The target is an anti-sigma factor antagonist from Streptosporangiales.

Target sequence: MNVDHGARQWCGETPPPKWPGPSVTATVTTVELKISSQSQADHALVAVRGEIDLYTAPLLHSELVNALDDGATRLVVDMSRVEFCDSTGMNVLLSAMKRSREKDGDLELVAPRPAVMKILEITGLDSVFTVHDSVDALGATVGTAAAK

Starting minibinder sequence: SSFEFDDDFEIDEDRILYALEQMESIARPILEELPDGDDEDDIDVLREILRHMKRGFDRIKPIVEKSGNPSERIIPLLEFLKPLLEKLEEKLNQ

Structure prediction before any mutation:
Amino acid sequence: MNVDHGARQWCGETPPPKWPGPSVTATVTTVELKISSQSQADHALVAVRGEIDLYTAPLLHSELVNALDDGATRLVVDMSRVEFCDSTGMNVLLSAMKRSREKDGDLELVAPRPAVMKILEITGLDSVFTVHDSVDALGATVGTAAAK
Amino acid sequence: SSFEFDDDFEIDEDRILYALEQMESIARPILEELPDGDDEDDIDVLREILRHMKRGFDRIKPIVEKSGNPSERIIPLLEFLKPLLEKLEEKLNQ
């Protein structure tokens, strides 16, 4: 009985999925952080869940860099399910923001919880990042980078 | 150029020092500016921050002990941070 039809593994023959579509490549590599990203019309939406700290920040870094390497210039990081983000995580976000700006884009935060917002204030980064209250706020107010 | 993430990402001394130094930079302003028995919503937020920092601190300590020969920079930070976080917990929990 033969299922040998699948002996031809599909390696190298596939058309390039260089498409940054809803690549929920589900890059969960630790139990404490889950990240999904998908391409929208004018940004990559990166939804983050869990805690961003010394152990998990490299996963976030990798996902943000991947989105930029896939062609995004504007990153929107949904922080609504982030329970905590220490200065290590803030450094990852800041590095990605600078990289986005080199491509004439930006990195913007959505709905950081009070603990994350307090850390932003303590570190002085609350005036550096553009912060939105919700994903819905993105559509109408993307205009001028005057979002102080 | 860019930081490259590997599967065998390891916690090295520089990352530990950075994490501990950043815990101090967050905890110290909170302790110095904490008002006595006031804005309860702020207190709850600060309690959440402290809870996460303590967990991070508790995860770092065994890593340092495993290293066998922690550097002269790490031990003083651990010894300084532990009472600092305990004092902050005391003030936040009354």
């Amino acid at each position: 009985m033969n299922v040998d039809h699948g002996a031809r593994q599909w390696c190298g023959e596939t058309p390039p999925p260089k498409w940054p579509g809803p690549s929920v490549t589900a890059t969960v590599t630790t139990v404490e952080l889950k990240i999904s990203s998908q391409s929208q019309a004018d940004h990559a939406l990166v939804a983050v869940r869990g805690e961003i700290d010394l152990y998990t920040a490299p996963l976030l870094h990798s996902e943000l860099v991947n989105a930029l390497d896939d062609g995004a210039t504007r990153l929107v990081v949904d922080m609504s399910r982030v329970e905590f983000c220490d200065s290590t995580g803030m450094n990852v976000l800041l590095s990605a923001m600078k990289r986005s700006r080199e491509k004439d884009g930006d990195l913007e935060l959505v709905a950081p919880r009070p603990a994350v917002m307090k850390i932003l204030e303590i570190t002085g980064l609350d005036s550096v990042f553009t912060v939105h209250d919700s994903v819905d706020a993105l559509g109408a107010t993307v205009g001028t980078a005057a979002a102080k | 150029s860019s930081f490259e993430f590997d599967d065998d990402f390891e916690i090295d001394e520089d990352r530990i020092l950075y994490a501990l130094e950043q815990m101090e930079s967050i905890a110290r302003p909170i302790l110095e500016e904490l008002p006595d028995g006031d804005d309860e919503d702020d207190i709850d937020v600060l309690r959440e921050i402290l809870r996460h920092m303590k967990r991070g601190f508790d995860r770092i300590k065994p890593i340092v002990e495993k290293s066998g020969n922690p550097s002269e920079r790490i031990i003083p930070l651990l010894e300084f941070l532990k009472p600092l976080l305990e004092k902050l917990e005391e003030k936040l929990n009354q």

All structures and binding effects described here are computed rather than measured.

Do the binder mutations Phe9Tyr and Ile49Phe strengthen predicted binding over the starting design? Phe9, in a loop, rests on target Pro58, while Ile49, in helix 2, lies against target Ala115, Lys118 and Ile119.

Result: No, predicted binding weakens, and the starting design remains the current lead. The variant has no reliable docked pose. An added hydroxyl may suit the proline contact poorly, or a rigid ring may crowd the isoleucine's site, but the pair cannot be separated.

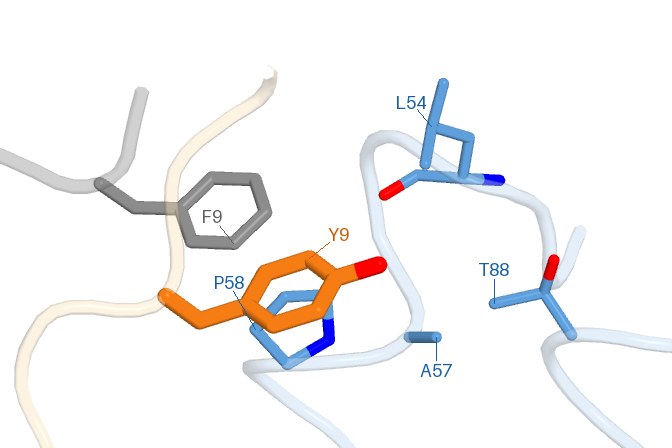
Phe9Tyr is overlaid on the earlier pose near target Leu54, Pro58 and Thr88, with the old side chain gray, the new one orange and target residues blue. These views use one predicted model apiece and draw its polar contacts as dashes; the description keeps to bonds found in a majority of the models.

True or false: the Ile11Val and Arg59Leu variant is predicted to outperform the current lead. Binder Ile11 contacts target Leu54 and Tyr55. Binder Arg59 forms salt bridges with target Glu32 and Asp53, lies against Tyr55 and hydrogen bonds to its backbone.

Result: False, it is predicted to underperform. No dependable pose emerges. Valine offers less nonpolar surface and leucine cannot pair with acidic residues, so either loss could matter.

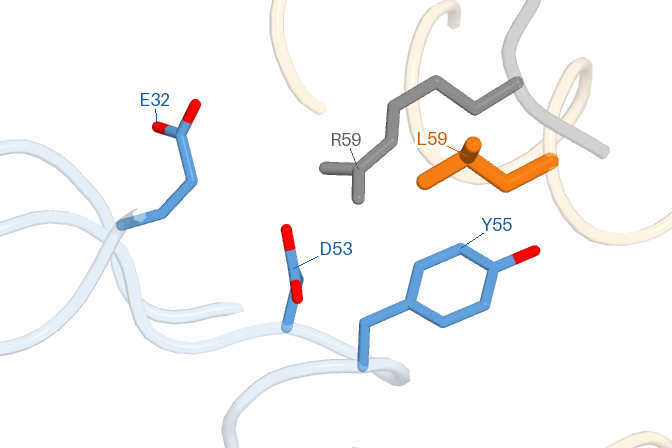
Arg59Leu is shown with target Glu32, Asp53 and Tyr55.

What is the expected effect of Tyr18Phe and Ala19Thr, both in the binder's first helix? Tyr18 only grazes target Ser87, Thr88 and Asn91, and Ala19 makes no consistent contact.

Result: They are expected to enhance binding, and this variant becomes the current lead. The binder shifts, Phe18 settles against target Ser87 and Asn91, and Thr19 brushes Leu54, Asp86 and Thr88. Losing the hydroxyl may let the ring sit closer, while threonine brings a small polar group to a partly polar patch. Neither mutation can claim the gain alone.

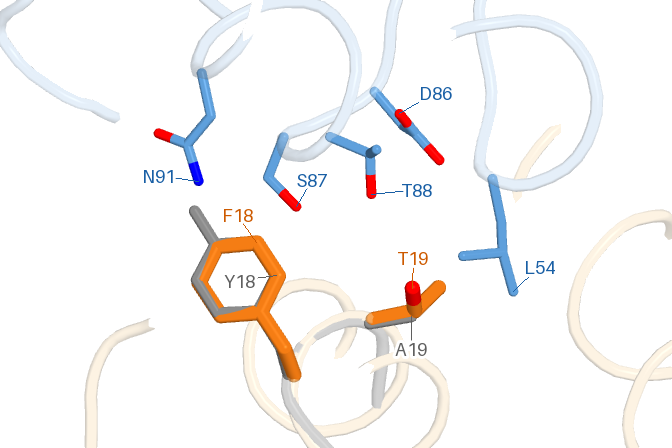
Tyr18Phe and Ala19Thr are shown near target Leu54, Asp86, Ser87, Thr88 and Asn91, with the old binder overlaid on the new pose.

Do Glu40Gln and His52Arg, in helix 2, affect how the binder is predicted to bind? Glu40 has no lasting target contact. His52 hydrogen bonds to target Glu51 and nestles against Glu51, Glu83 and Phe84.

Result: They seem to: predicted binding weakens greatly. Gln40 stays out of contact, while Arg52 keeps the histidine's neighbors and forms salt bridges with target Glu51 and Glu83. However, the pose moves and binder Phe18 loses its hold on target Ser87. Perhaps the longer side chain pairs its charge at the expense of the overall fit.

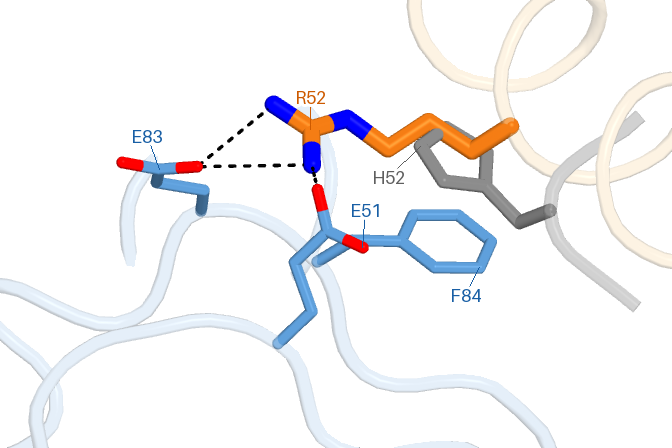
His52Arg is shown with target Glu51, Glu83 and Phe84.

Can Met53Ile and Pro70Phe improve the predicted affinity? Binder Met53, in helix 2, lightly touches target Phe84, and Pro70 sits in a loop with no steady target contact.

Result: No, predicted affinity drops. Ile53 still only skims target Phe84, and Phe70 finds no partner. The binder shifts, again loosening Phe18 from target Ser87. Branched isoleucine may fit less well than flexible methionine, or the loop may miss proline's rigidity.

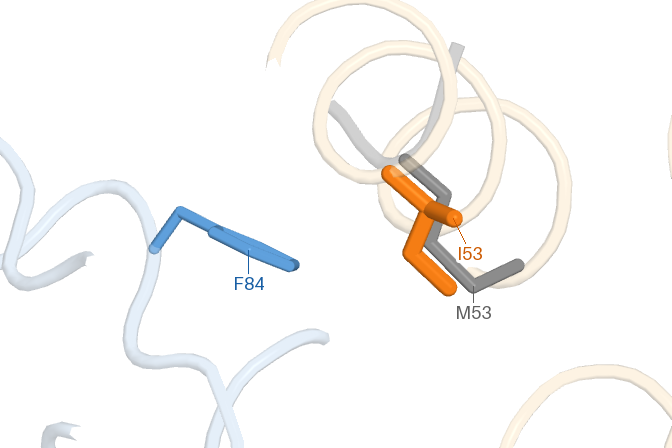
Met53Ile is shown with target Phe84.

Do Glu48Asp and Met53Leu bring about stronger predicted binding? In the binder's helix 2, Glu48 rests on target Ala115, and Met53 grazes target Phe84.

Result: No, binding is predicted to weaken. Asp48 just reaches target Glu83 and Ala115, and Leu53 remains marginal against Phe84. In the altered pose, binder Phe5 loses target Val92 and binder Phe18 loses Ser87. Aspartate's shorter reach and poorer suitability for helices are plausible causes, as is another branched replacement for methionine.

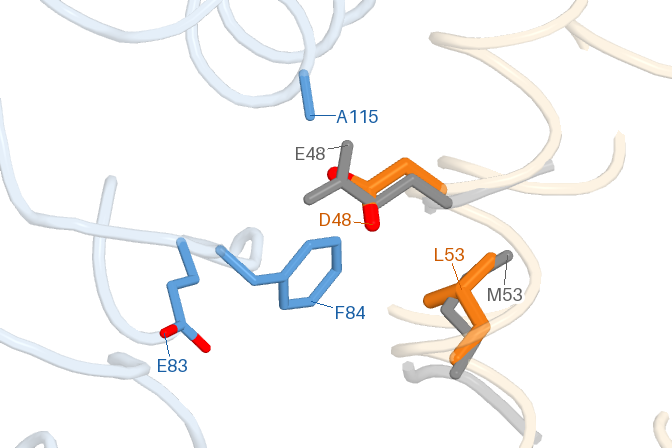
Glu48Asp and Met53Leu are shown near target Glu83, Phe84 and Ala115, with the old binder overlaid on the new pose.

True or false: Ile30Leu with Glu72Met would beat the current lead in predicted binding. Binder Ile30, in helix 1, lies against target Ile122, while the loop residue Glu72 has no regular partner on the target.

Result: False, it is expected to fall short. Leu30 keeps the Ile122 contact and Met72 makes none. As the pose adjusts, binder Phe5 gains target Pro58, but binder Phe18 loses Asn91 and binder Val45 loses Lys118. Even a change in branching may reseat a helix, although the mutation at 72 could also contribute.

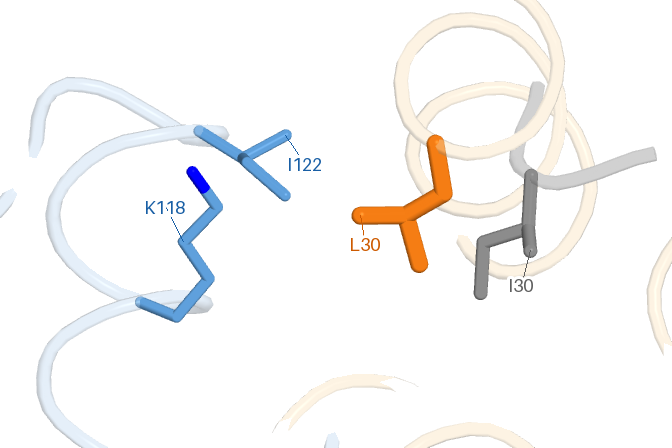
Ile30Leu is shown with target Lys118 and Ile122.

What should we expect from Phe3Leu and Ile26Arg? Binder Phe3, in the opening loop, brushes target Asn91. Binder Ile26, in helix 1, makes light contact with target Ile119 and Ile122.

Result: They are expected to diminish binding severely, and the model cannot place the binder with confidence. Arg26 is the likelier cause, since it would bring a long, charged side chain to a hydrophobic patch, but it is not tested alone.

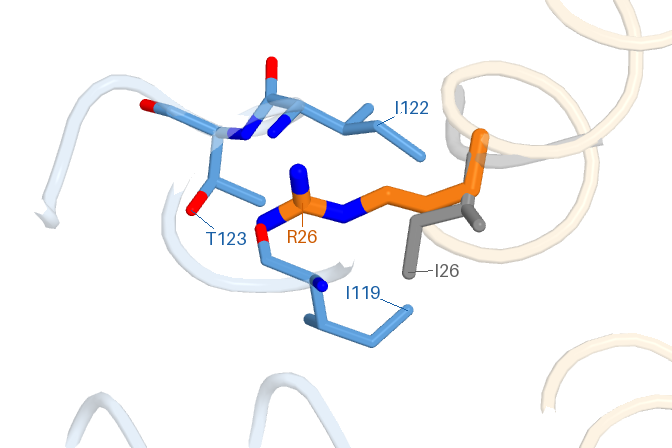
Ile26Arg is overlaid on the earlier pose near target Ile119, Ile122 and Thr123.

Do the binder loop mutations Asp7His and Asn69Gly make a difference to predicted binding? Asp7 forms a salt bridge with target Arg99, and Asn69 has no persistent target contact.

Result: They appear to: predicted binding weakens. Neither new residue holds on to the target, the pose changes, and binder Phe5 leaves target Val92. Losing the charge pair may matter in this pose, and glycine may make its loop more mobile.

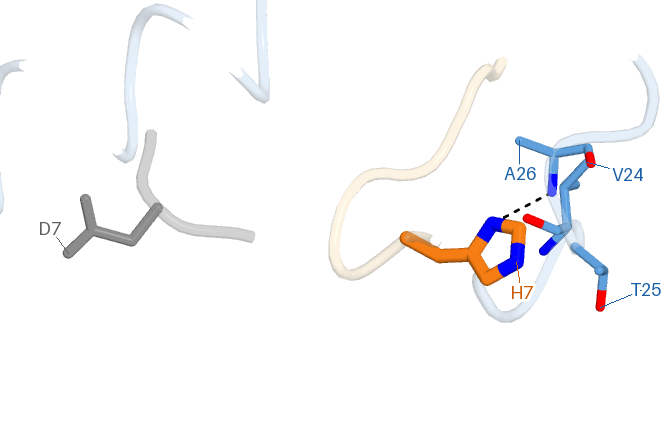
Asp7His is shown near target Val24, Thr25 and Ala26, with the old binder overlaid on the new pose.

Would Phe9Gln and Arg15Ser raise the predicted affinity? In the current lead, binder Phe9 lies on target Pro58 and Thr88, while Arg15, in helix 1, skims target Leu54.

Result: No, predicted affinity falls sharply, with no trustworthy pose. Glutamine gives up the flat nonpolar face that suits a proline ring. Both tyrosine and glutamine add polarity at position 9, which suggests a preference for phenylalanine, though each comes with a second mutation.

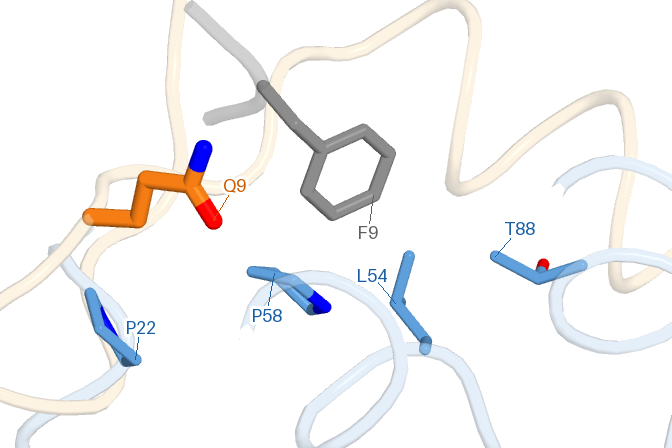
Phe9Gln is overlaid on the earlier pose near target Pro22, Leu54, Pro58 and Thr88.

Do Glu13Leu and Met53Lys give stronger predicted binding than the current lead? Binder Glu13, in helix 1, has no stable target contact, and Met53 lightly touches target Phe84.

Result: No, predicted binding is far weaker, and no convincing complex forms. Lysine would put a charge beside the target's aromatic ring. With isoleucine and leucine also appearing in weaker variants, position 53 seems to favor a side chain that is both nonpolar and unbranched.

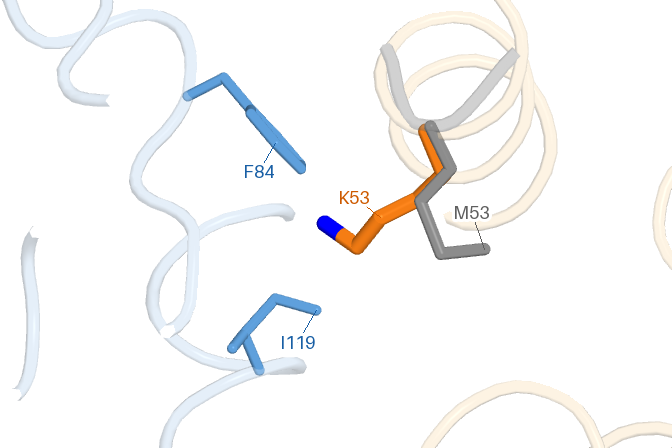
Met53Lys is overlaid on the earlier pose near target Phe84 and Ile119.

True or false: Asp12Ile with Pro70Tyr is expected to outperform the current lead. Both positions lie in binder loops, and neither holds a steady target contact.

Result: False, it is expected to do worse. Ile12 grazes target Trp19, Tyr70 makes no contact, and binder Ile49 gains target Phe84. These contacts do not explain the decline. Both variants that replace Pro70 lose ground, so it may help shape the binder itself.

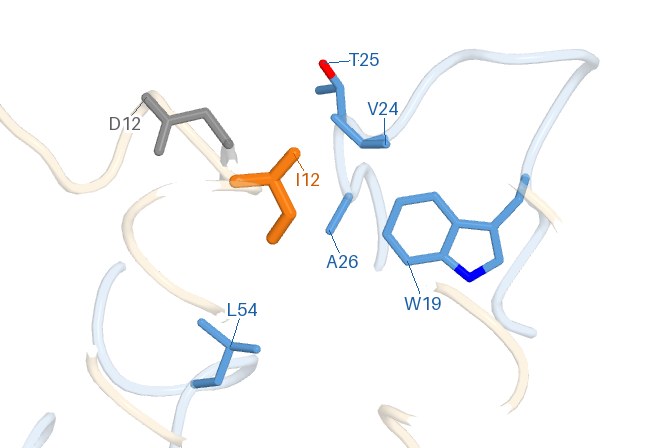
Asp12Ile is shown with target Trp19, Val24, Thr25, Ala26 and Leu54.

What is the expected effect of Ser2Pro and Gly56Leu? Ser2 is near the binder's N-terminus and Gly56 is in helix 2, and neither consistently touches the target.

Result: They are expected to enhance binding greatly, and this variant becomes the current lead. Pro2 makes no contact, but Leu56 fits against target Asp53, Tyr55 and Asp86. Binder Met53 now sits firmly on target Phe84, and binder Asp6 gains a backbone hydrogen bond with target His61. Leucine probably fills space that glycine leaves empty and steadies the helix, though a contribution from Pro2 cannot be excluded.

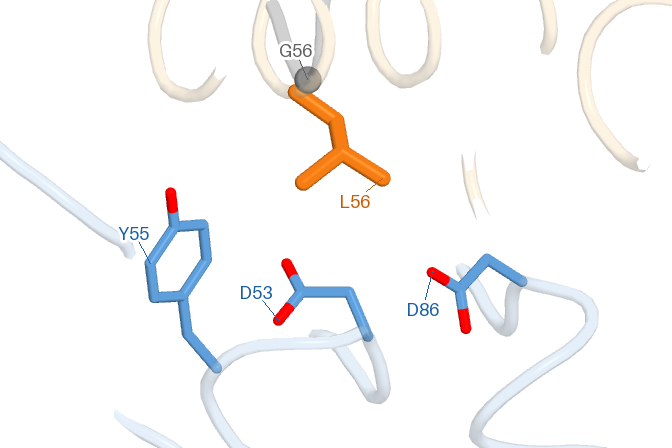
Gly56Leu is shown with target Asp53, Tyr55 and Asp86.

Does His52Arg, now paired with Pro83Ser, affect predicted binding? Binder His52 still hydrogen bonds to target Glu51 and rests against Glu51, Glu83 and Phe84. Binder Pro83, in helix 3, has no lasting target contact.

Result: It seems to: predicted binding weakens. Arg52 again forms salt bridges with both target glutamates and Ser83 touches nothing steadily, while the bond from binder Asp6 to target His61 disappears. Two setbacks with different companion mutations suggest that compact histidine fits this site better than arginine, despite the attractive charges.

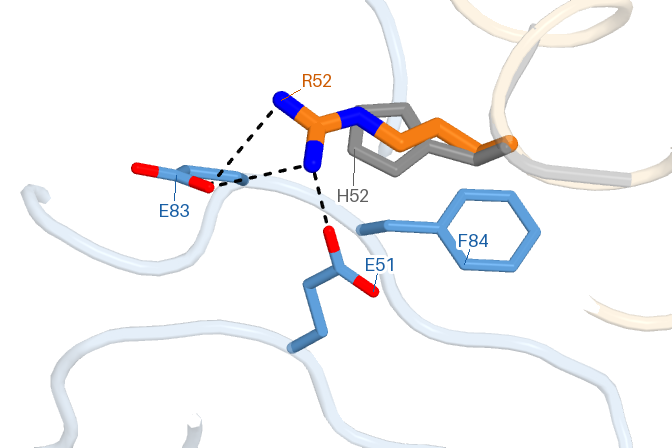
His52Arg is shown with target Glu51, Glu83 and Phe84.

Could Glu10Pro and Ser25Glu improve the predicted affinity? Binder Glu10 is a loop residue without a regular target contact, and Ser25, in helix 1, brushes target Ile122.

Result: No, predicted affinity drops. Pro10 makes no contact and Glu25 still only brushes Ile122, so the contacts offer no explanation. Proline might constrain the loop between binder Phe9 and Ile11, or the added charge might be unwelcome near the target's isoleucine.

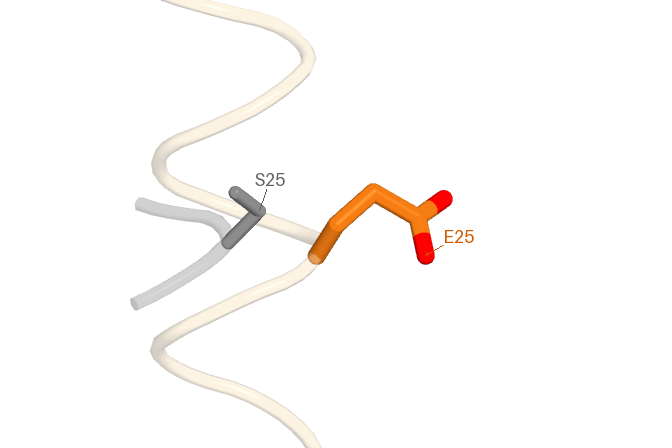
Ser25Glu is shown, with no target residue close enough to be drawn.

Do Phe3Lys and Asp7Tyr bring about stronger predicted binding? In the current lead, neither of these binder loop residues has a steady target contact, so the earlier salt bridge from Asp7 is already absent.

Result: No, predicted binding about matches the current lead, which is kept. Lys3 makes no contact, while Tyr7 lies against target His61 and Val92. The pose shifts and binder Asp6 loses its backbone hydrogen bond with His61, so the gain and loss may cancel.

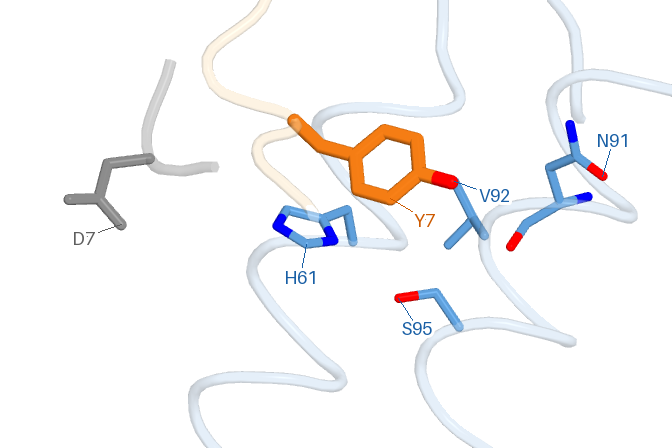
Asp7Tyr is shown near target His61, Asn91, Val92 and Ser95, with the old binder overlaid on the new pose.

The best design overall carries Ser2Pro, Tyr18Phe, Ala19Thr and Gly56Leu. It has a confidently modelled interface and is predicted to bind far better than the starting design.

Final sequence: SPFEFDDDFEIDEDRILFTLEQMESIARPILEELPDGDDEDDIDVLREILRHMKRLFDRIKPIVEKSGNPSERIIPLLEFLKPLLEKLEEKLNQ

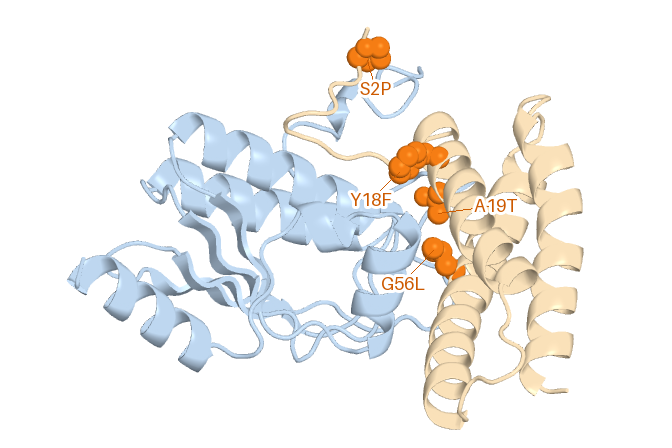
The final complex is shown with the target pale blue, the binder pale orange and the side chains that differ from the start as orange spheres.

What, then, does this target want from a binder? The predictions favor broad, mostly nonpolar contact from two helices and the preceding loop, although paired mutations make each individual preference an inference. In the loop, binder Phe9 covers target Pro58, and Ile11 meets Leu54 and Tyr55. In helix 1, the favored pair is an aromatic Phe18 against target Ser87 and Asn91 and a small polar Thr19, which hydrogen bonds to Thr88 in the final model. Binder Ile26, Pro29 and Ile30 supply hydrophobic cover for target Ile122.

In helix 2, binder Val45, Leu46 and Ile49 present aliphatic side chains to the target's Pro114 to Ile119 stretch, with Glu48 reaching Ala115. Around target Glu51 and Phe84, the predictions favor compact His52 and flexible Met53, alongside the salt bridge from binder Arg55 to Glu51. Leucine at binder position 56, part of the largest gain, joins Arg59 and Ile63 against target Tyr55.

The predictions argue against charges at binder positions 26 and 53, added polarity at 9, arginine at 52 and removal of Pro70. They favor filling empty space beside existing contacts, and they give little support to a new salt bridge or contact that costs the binder its fit elsewhere.